Engineer: The target is a DUF7700 domain-containing protein from a Gammaproteobacteria bacterium, possibly just one domain of it. The site spans strands, loops and a helical stretch, and the binder is a nanobody.

Target sequence: MDTTEEQINNGRFHWNVKYRKLEGDEGVTIRFFGPVEGKTQELARFDCFRNTPHYHIAFYDHNTVASLDRESPLKNVLEKIEHEFHELVVACGSDTPTEQECINHFQASRNLQGRAYHLDREFSSTARSE

Starting nanobody: EVQLVESGGGLVQPGGSLRLSCAASGRNVSDFYAGWYRQAPGKGRELVAGIDSNEPSTGYADSVKGRFTISRDNAKNTLYLQMNSLRPEDTAVYYCAFGDASNLFGGGPLKVYWGQGTLVTVSS

Here is the predicted structure of the unmutated complex.
């Protein structure tokens, strides 16, 4: 079952985050939204699942799916988001960020990280093995 | 390294046509999501048209649908933008950009490559 989806805003962009429990897998899901000719659209989804982590890139009517490294998928996704925002936006086919959106991204990424790690700790079935 | 060179910009009357070219070197154009962006004075760069690394998926901004066509020629390693029925609001510097959307989390930093830009002016 899924937790309530939470939203972190930065100008024309926003991130949605929740924890998902599926049959045979679980983890934090991050959805990324941004402008394509001024209209907000889902650009990417990162399923940082325990067993089969993967991501989706939405490009107009096409959906590309690729694997994430099983070693620390959530950490790796969050670091890319924090450090390579402009590059990620272009790779996802969105209008480029404003200078102010790039400046604001630091706080937005820290908010996203805090929510994502909290969800991972709170809802993981095996968050810390003994 | 990947290098991108745009050409084909110029001055054209409303209703006219231009074809922009983006010649790539260093890597195959088919390895990338590729797109044309434009930047009008005082504005950010906006996506105009894109083409996925996996043919034949293309996409267009609503403002150019039916007038512009993106294509690539893998043999010439070149990306094209055919622009028809041009309007004054299409005036901008046009840039090609190449990104590897299918491997965002491979080794090393994510890279996006940009050309130098080519000016298109639509004026009577």
């Amino acid at each position: 079952m899924d937790t309530t989806e939470e939203q972190i805003n930065n100008g024309r962009f926003h991130w949605n985050v929740k924890y998902r429990k599926l049959e045979g897998d679980e983890g934090v899901t991050i959805r990324f939204f941004g402008p394509v000719e001024g209209k907000t659209q889902e650009l990417a989804r990162f399923d940082c699942f325990r067993n089969t982590p993967h991501y989706h890139i939405a490009f107009y009517d096409h959906n590309t799916v690729a694997s994430l490294d099983r070693e620390s998928p959530l950490k790796n996704v969050l670091e890319k988001i924090e450090h390579e925002f402009h590059e990620l936006v272009v790779a996802c086919g969105s209008d480029t960020p404003t200078e102010q959106e790039c400046i604001n991204h630091f706080q937005a990424s820290r908010n996203l990280q805090g929510r994502a790690y909290h969800l991972d700790r709170e809802f993981s079935s095996t968050a810390r093995s003994e | 390294e990947v290098q991108l060179v745009e050409s084909g910009g110029g001055l054209v009357q409303p209703g006219g046509s231009l074809r922009l070219s983006c010649a790539a070197s260093g890597r195959n154009v088919s390895d990338f999501y590729a797109g044309w962006y434009r930047q009008a004075p005082g504005k950010g760069r906006e996506l105009v048209a894109g083409i996925d690394s996996n043919e034949p998926s293309t996409g267009y901004a609503d403002s150019v649908k039916g007038r512009f066509t993106i294509s690539r020629d893998n043999a010439k390693n070149t990306l094209y933008l055919q622009m028809n029925s041009l309007r004054p609001e299409d005036t901008a510097v046009y840039y090609c950009a190449f990104g590897d959307a299918s491997n965002l989390f491979g080794g090393g930093p994510l890279k996006v490559y940009w050309g130098q830009g080519t000016l298109v002016t639509v004026s009577s």

Analyst: Numbering is sequential along each chain, with no antibody scheme. Structures and binding effects alike are computed, not measured, and may be mistaken. Every substitution is in the binder, and each round is compared with the incumbent, the best design so far.

Engineer: Weaker or stronger: the binder with glycine 50 to phenylalanine and serine 57 to arginine?

Analyst: Neither, as predicted, so the incumbent stays. In CDR2, Phe50 settles against the target's Phe59 and Tyr60, and Arg57 adds a hydrogen bond to target His62, which serine already touches. Those gains may be offset by the loss of CDR3 hydrogen bonds to target Tyr55 and binder Asp62's salt bridge to target Lys39.

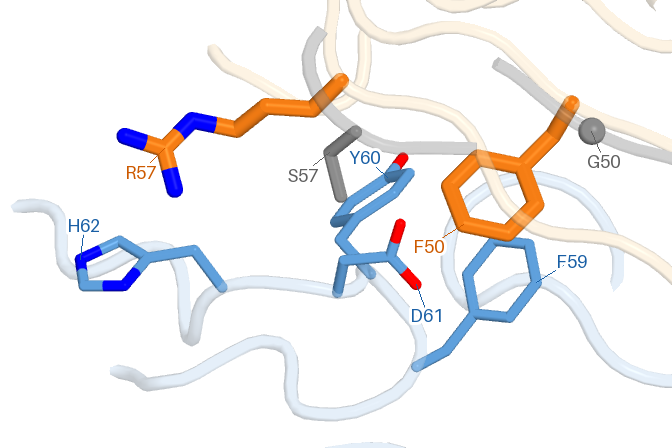
Glycine 50 to phenylalanine and serine 57 to arginine near target Phe59, Tyr60 and His62, with old side chains gray, new ones orange and the target blue. Each close-up shows one of several predicted models, with close polar atoms joined by dashes; the text counts only contacts that most of the models share.

Engineer: Should asparagine 103 to isoleucine and leucine 110 to isoleucine go forward?

Analyst: They are optional, since predicted binding seems unaffected, and the incumbent stays. Both are in CDR3. Position 103 only skims the target either way. Ile110, an isomer of leucine, keeps the backbone hydrogen bond to target Glu84 and the fit against Glu87 and Leu88.

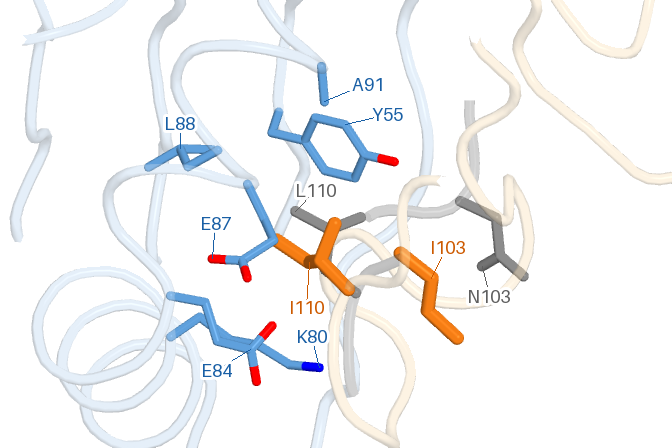
Asparagine 103 and leucine 110, each to isoleucine, near target Lys80, Glu84, Glu87 and Leu88.

Engineer: Is the binder worse after asparagine 103 to glycine, phenylalanine 105 to valine and lysine 111 to tyrosine?

Analyst: Yes, it is predicted to bind worse, and no reliable binding arrangement emerges. In the incumbent, CDR3's Phe105 fills a largely hydrophobic patch of target Phe46, Tyr55, Leu68, Val77 and Lys80. Valine may cover it poorly, but three simultaneous substitutions leave the cause open.

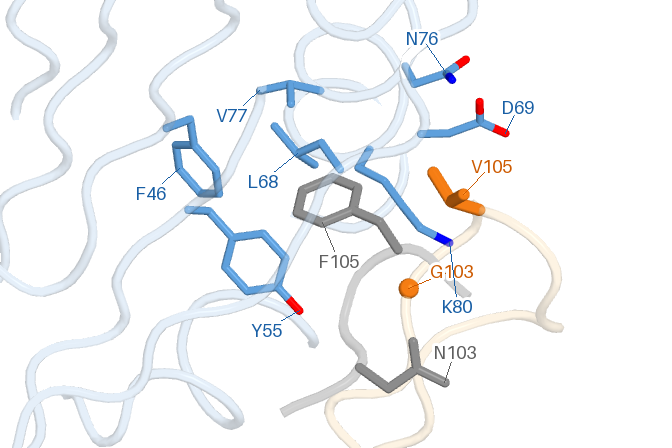
Phenylalanine 105 to valine and asparagine 103 to glycine, overlaid on the earlier pose near target Phe46, Tyr55 and Leu68.

Engineer: Do threonine 58 to valine and leucine 110 to phenylalanine leave the target bound more firmly?

Analyst: No, less firmly in the prediction, with no trustworthy placement. A rigid ring may not fit where Leu110 meets the target's helix, while Val58 removes a CDR2 hydroxyl near target Phe59. Either could matter.

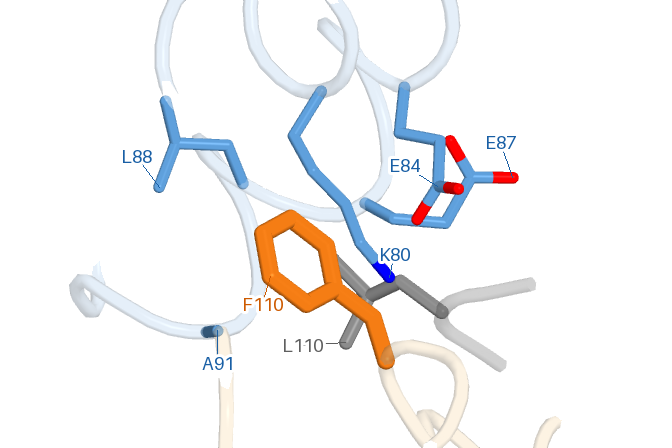
Leucine 110 to phenylalanine near target Glu84, Glu87 and Leu88.

Engineer: Weaker or stronger with tyrosine 33 to glutamate, aspartate 52 to tyrosine and serine 57 to alanine?

Analyst: Weaker, by prediction, and the binder's placement is uncertain. The incumbent's Tyr33, in CDR1, rests against target Phe59, while Asp52 and Ser57 meet target His62. Putting a carboxylate beside the phenyl ring and removing small polar groups beside the histidine plausibly suits neither.

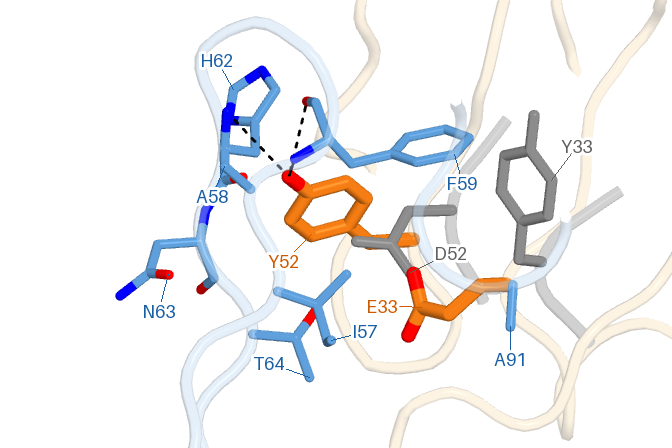
Tyrosine 33 to glutamate and aspartate 52 to tyrosine near target Phe59 and His62.

Engineer: Should asparagine 103 to glycine and glycine 107 to arginine go forward?

Analyst: Yes, they seem to boost predicted binding greatly, and this becomes the incumbent. Gly103 gives up a faint contact with target Tyr55. Arg107 brings positive charge near target Asp69, though it only brushes it here. In the framework, Arg38 gains a salt bridge to target Glu37. The substituted residues' own contacts don't explain so large a gain; CDR3 may sit differently.

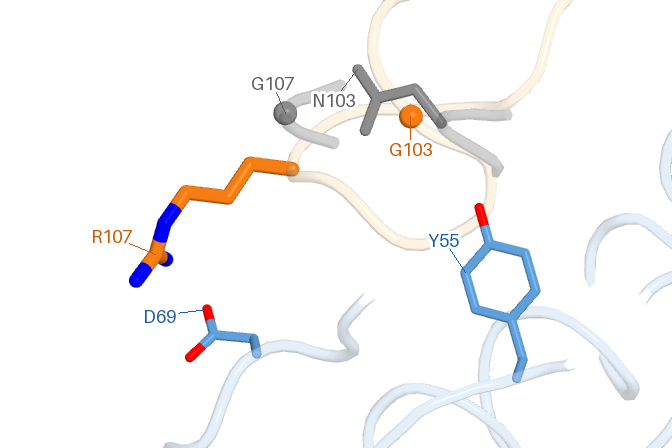
Asparagine 103 to glycine and glycine 107 to arginine near target Tyr55 and Asp69.

Engineer: Is the binder worse after tyrosine 33 to arginine, serine 53 to proline and phenylalanine 105 to serine?

Analyst: No, it is predicted to bind better, and all three carry forward. Arg33 lies against target Phe59, where the incumbent's tyrosine only grazes Tyr60. Position 53 makes no lasting contact either way. Ser105 leaves the hydrophobic patch and hydrogen-bonds to the backbone of target Ser67, while binder Leu104 picks up target Phe46. The leucine may partly replace the lost ring.

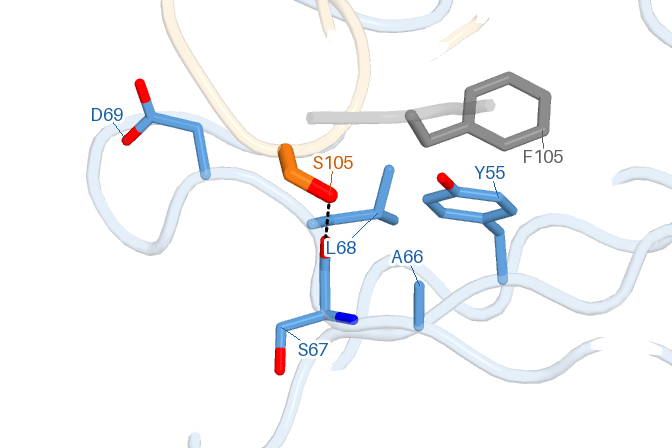
Phenylalanine 105 to serine near target Tyr55, Ser67 and Leu68, with the old binder overlaid on the new pose.

Engineer: Do aspartate 52 to asparagine and glycine 99 to isoleucine give a firmer hold?

Analyst: No, the predicted hold is looser. Asn52 touches target Phe59 and His62 but lacks the aspartate's hydrogen bond to the histidine. In CDR3, Ile99 presses against target Val90 and Ala91, where glycine hardly makes contact. The lost bond or the added bulk could be responsible.

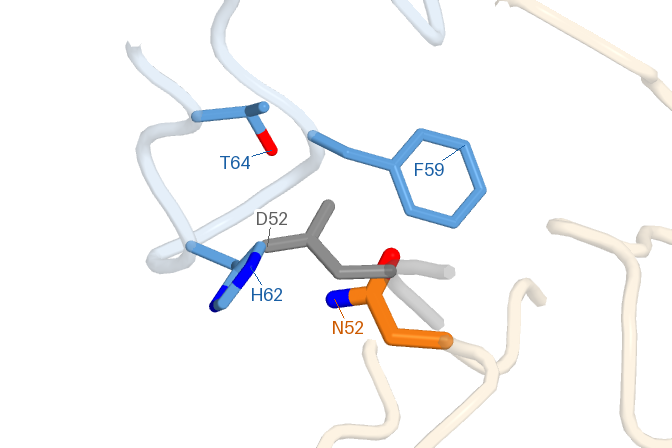
Aspartate 52 to asparagine near target Phe59, His62 and Thr64.

Engineer: Weaker or stronger with glycine 99 to tyrosine and serine 105 to asparagine?

Analyst: Much weaker, as modelled. Tyr99 meets target Ala91, and Asn105 loses serine's hydrogen bond to the Ser67 backbone, keeping only glancing contacts. Framework contacts with target Asp95 and Thr96 also go, suggesting that the binder shifts to accommodate the larger side chains.

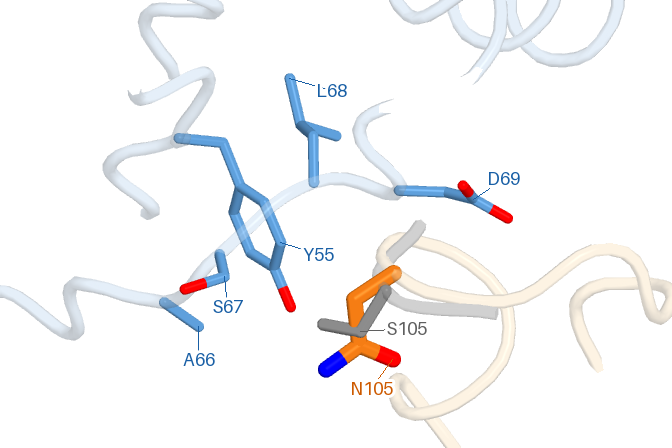
Serine 105 to asparagine near target Tyr55, Ser67, Leu68 and Asp69.

Engineer: Should isoleucine 51 to leucine, glutamate 55 to histidine and glycine 108 to asparagine go forward?

Analyst: No, they seem to undermine predicted binding badly. Leu51 stays marginal, binder His55 gains contact with target His62, and Asn108 keeps the backbone hydrogen bond to target Lys80. However, the incumbent's Arg107 has a salt bridge to target Glu71, and that disappears. Perhaps the loop needs glycine's flexibility at 108 to aim its neighbor.

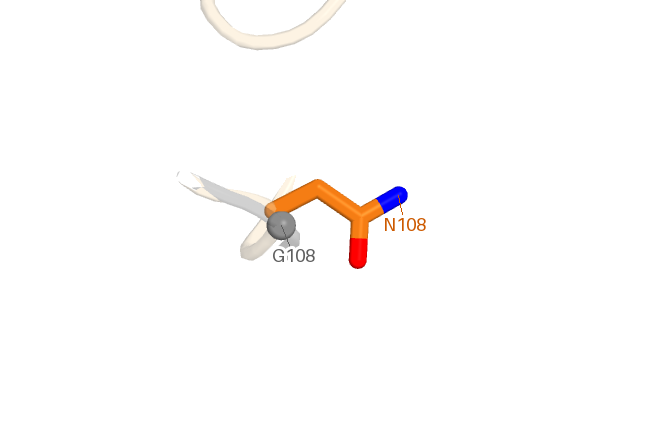
Glycine 108 to asparagine, with no target residue close enough to draw.

Engineer: Is the binder worse after serine 105 to phenylalanine and leucine 110 to isoleucine?

Analyst: Yes, it is expected to bind worse. Ile110 keeps leucine's contacts, and Phe105 returns to the hydrophobic patch. But binder Leu104 loses target Phe46, and Arg107 loses its salt bridges to target Asp69 and Glu71. The ring appears to compete with the loop arrangement that supports those contacts.

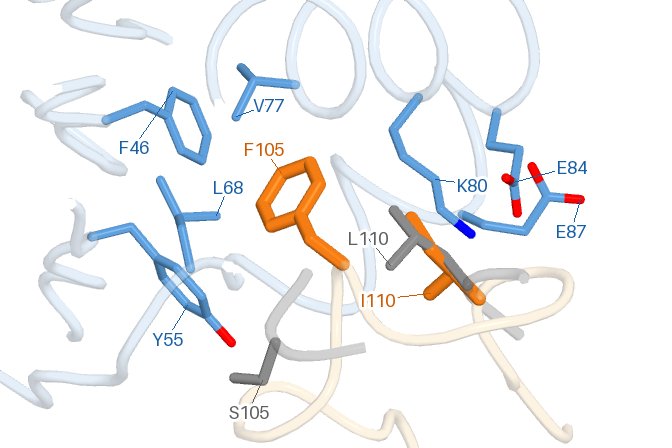
Serine 105 to phenylalanine and leucine 110 to isoleucine near target Phe46, Tyr55, Lys80 and Glu87.

Engineer: Do serine 57 to isoleucine and threonine 58 to serine leave the target bound more firmly?

Analyst: No, less firmly, by prediction. Ile57 still touches target His62, and position 58 still only skims target Phe59. The contacts don't explain the decline.

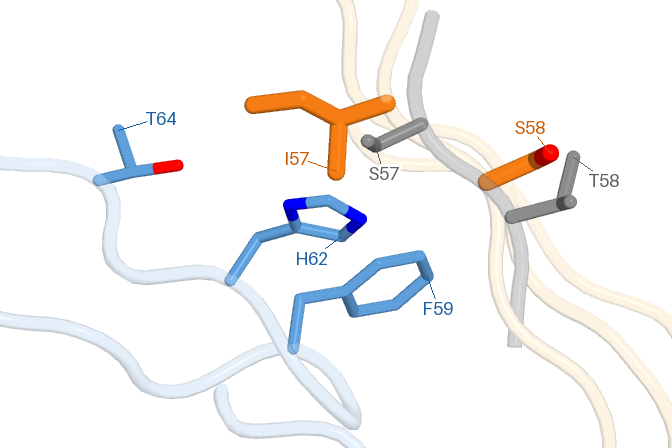
Serine 57 to isoleucine and threonine 58 to serine near target Phe59 and His62.

Engineer: Weaker or stronger with glycine 99 to threonine and glycine 106 to phenylalanine?

Analyst: Weaker, in the prediction. Thr99 meets target Ala91. Gly106 only grazes target Asp69, whereas Phe106 enters the hydrophobic patch. Binder Leu104 loses target Phe46 and Tyr55, and Ser105 loses its hydrogen bond, so the ring seems to displace useful contacts.

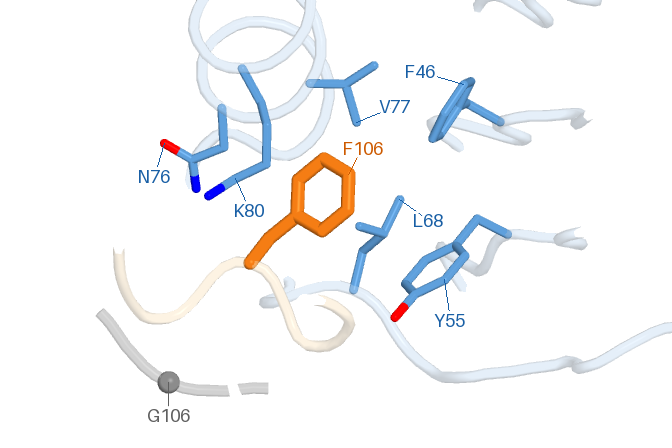
Glycine 106 to phenylalanine near target Phe46, Tyr55 and Leu68, with the old binder overlaid on the new pose.

Engineer: Should threonine 58 to tryptophan and leucine 110 to glutamine go forward?

Analyst: No, they seem to undermine predicted binding severely, leaving no dependable model of the complex. Glutamine would put a polar amide where leucine meets target Leu88, and tryptophan adds considerable bulk to CDR2. As in round four, both positions change together, so the blame can't be divided.

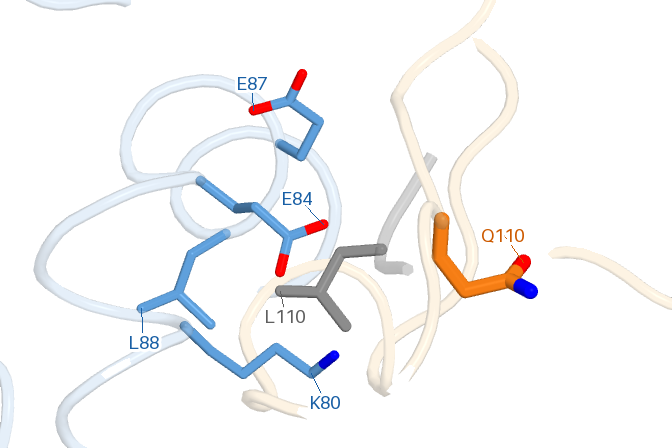
Leucine 110 to glutamine, overlaid on the earlier pose near target Glu84, Glu87 and Leu88.

Engineer: Is the binder worse after serine 105 to leucine and arginine 107 to glycine?

Analyst: Yes, it is predicted to bind far worse. Leu105 touches target Tyr55 and Ser67 but cannot make serine's hydrogen bond. Gly107 gives up the salt bridges to target Asp69 and Glu71 and the hydrogen bond to the Glu71 backbone. This suggests that the acidic loop is an important anchor, though arginine's share isn't isolated.

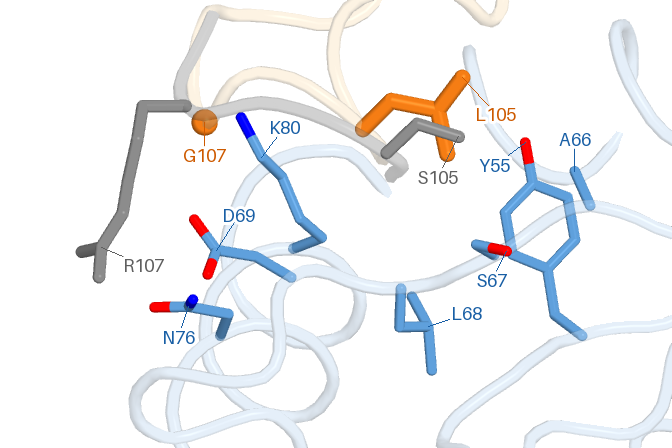
Serine 105 to leucine and arginine 107 to glycine near target Tyr55, Ser67 and Asp69.

Engineer: Do alanine 101 to isoleucine and leucine 110 to isoleucine give a firmer hold?

Analyst: Yes, the predicted hold is firmer, and this becomes the incumbent. In CDR3, Ala101 hardly reaches target Tyr55, Ile57 and Ala91, whereas Ile101 nestles against them. Ile110 keeps the Glu84 hydrogen bond and the contacts with Glu87 and Leu88. Filling the hydrophobic gap at 101 is the likelier explanation, although the pair changes together.

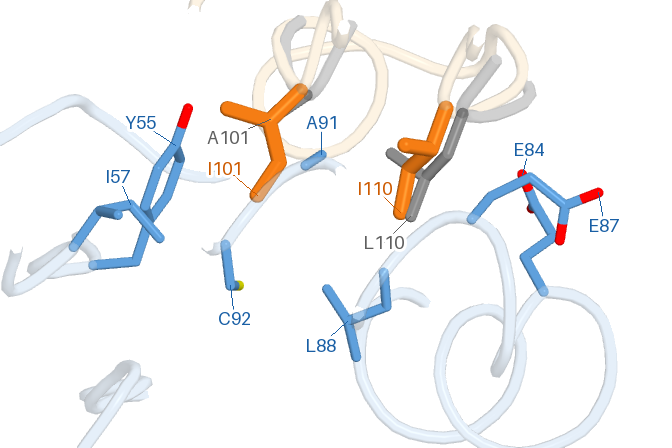
Alanine 101 and leucine 110, each to isoleucine, near target Tyr55, Ile57, Leu88 and Ala91.

Engineer: Which design is best overall?

Analyst: That one, combining rounds six, seven and sixteen. It is predicted to bind far better than the start, with a confidently modelled interface.

Final nanobody: EVQLVESGGGLVQPGGSLRLSCAASGRNVSDFRAGWYRQAPGKGRELVAGIDPNEPSTGYADSVKGRFTISRDNAKNTLYLQMNSLRPEDTAVYYCAFGDISGLSGRGPIKVYWGQGTLVTVSS

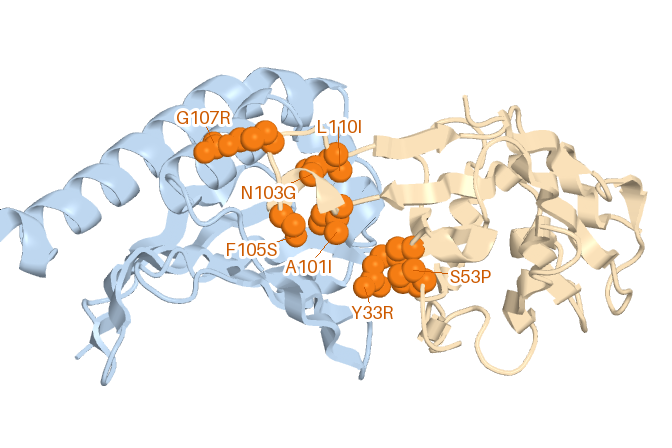
The final complex, with the target pale blue, the binder pale orange and side chains that differ from the start as orange spheres.

Engineer: What does this target want from a binder?

Analyst: The predictions favor a CDR3 that combines aliphatic and polar contacts. Ile101 fits among target Tyr55, Ile57 and Ala91, Leu104 covers Phe46 and Tyr55, and isoleucine or leucine at 110 lies along the helix. A small hydroxyl at 105 reaches the target's Ser67 backbone, and arginine at 107 suits its acidic Asp69 and Glu71 loop.

Outside CDR3, binder Arg33 lies against target Ile57 and Phe59, and Ser57 hydrogen-bonds to His62. The framework contributes too: binder Tyr37 and Trp114 cover target Val90 and Thr96, while Arg38 and Asp62 pair with target Glu37 and Lys39.

Because substitutions come in groups, the cautions are inferences. The predictions favor keeping glycine at 99 and 108 and threonine at 58, avoiding aromatic or polar residues at 110, and keeping rings out of 105 and 106 once Leu104 and Arg107 are engaged.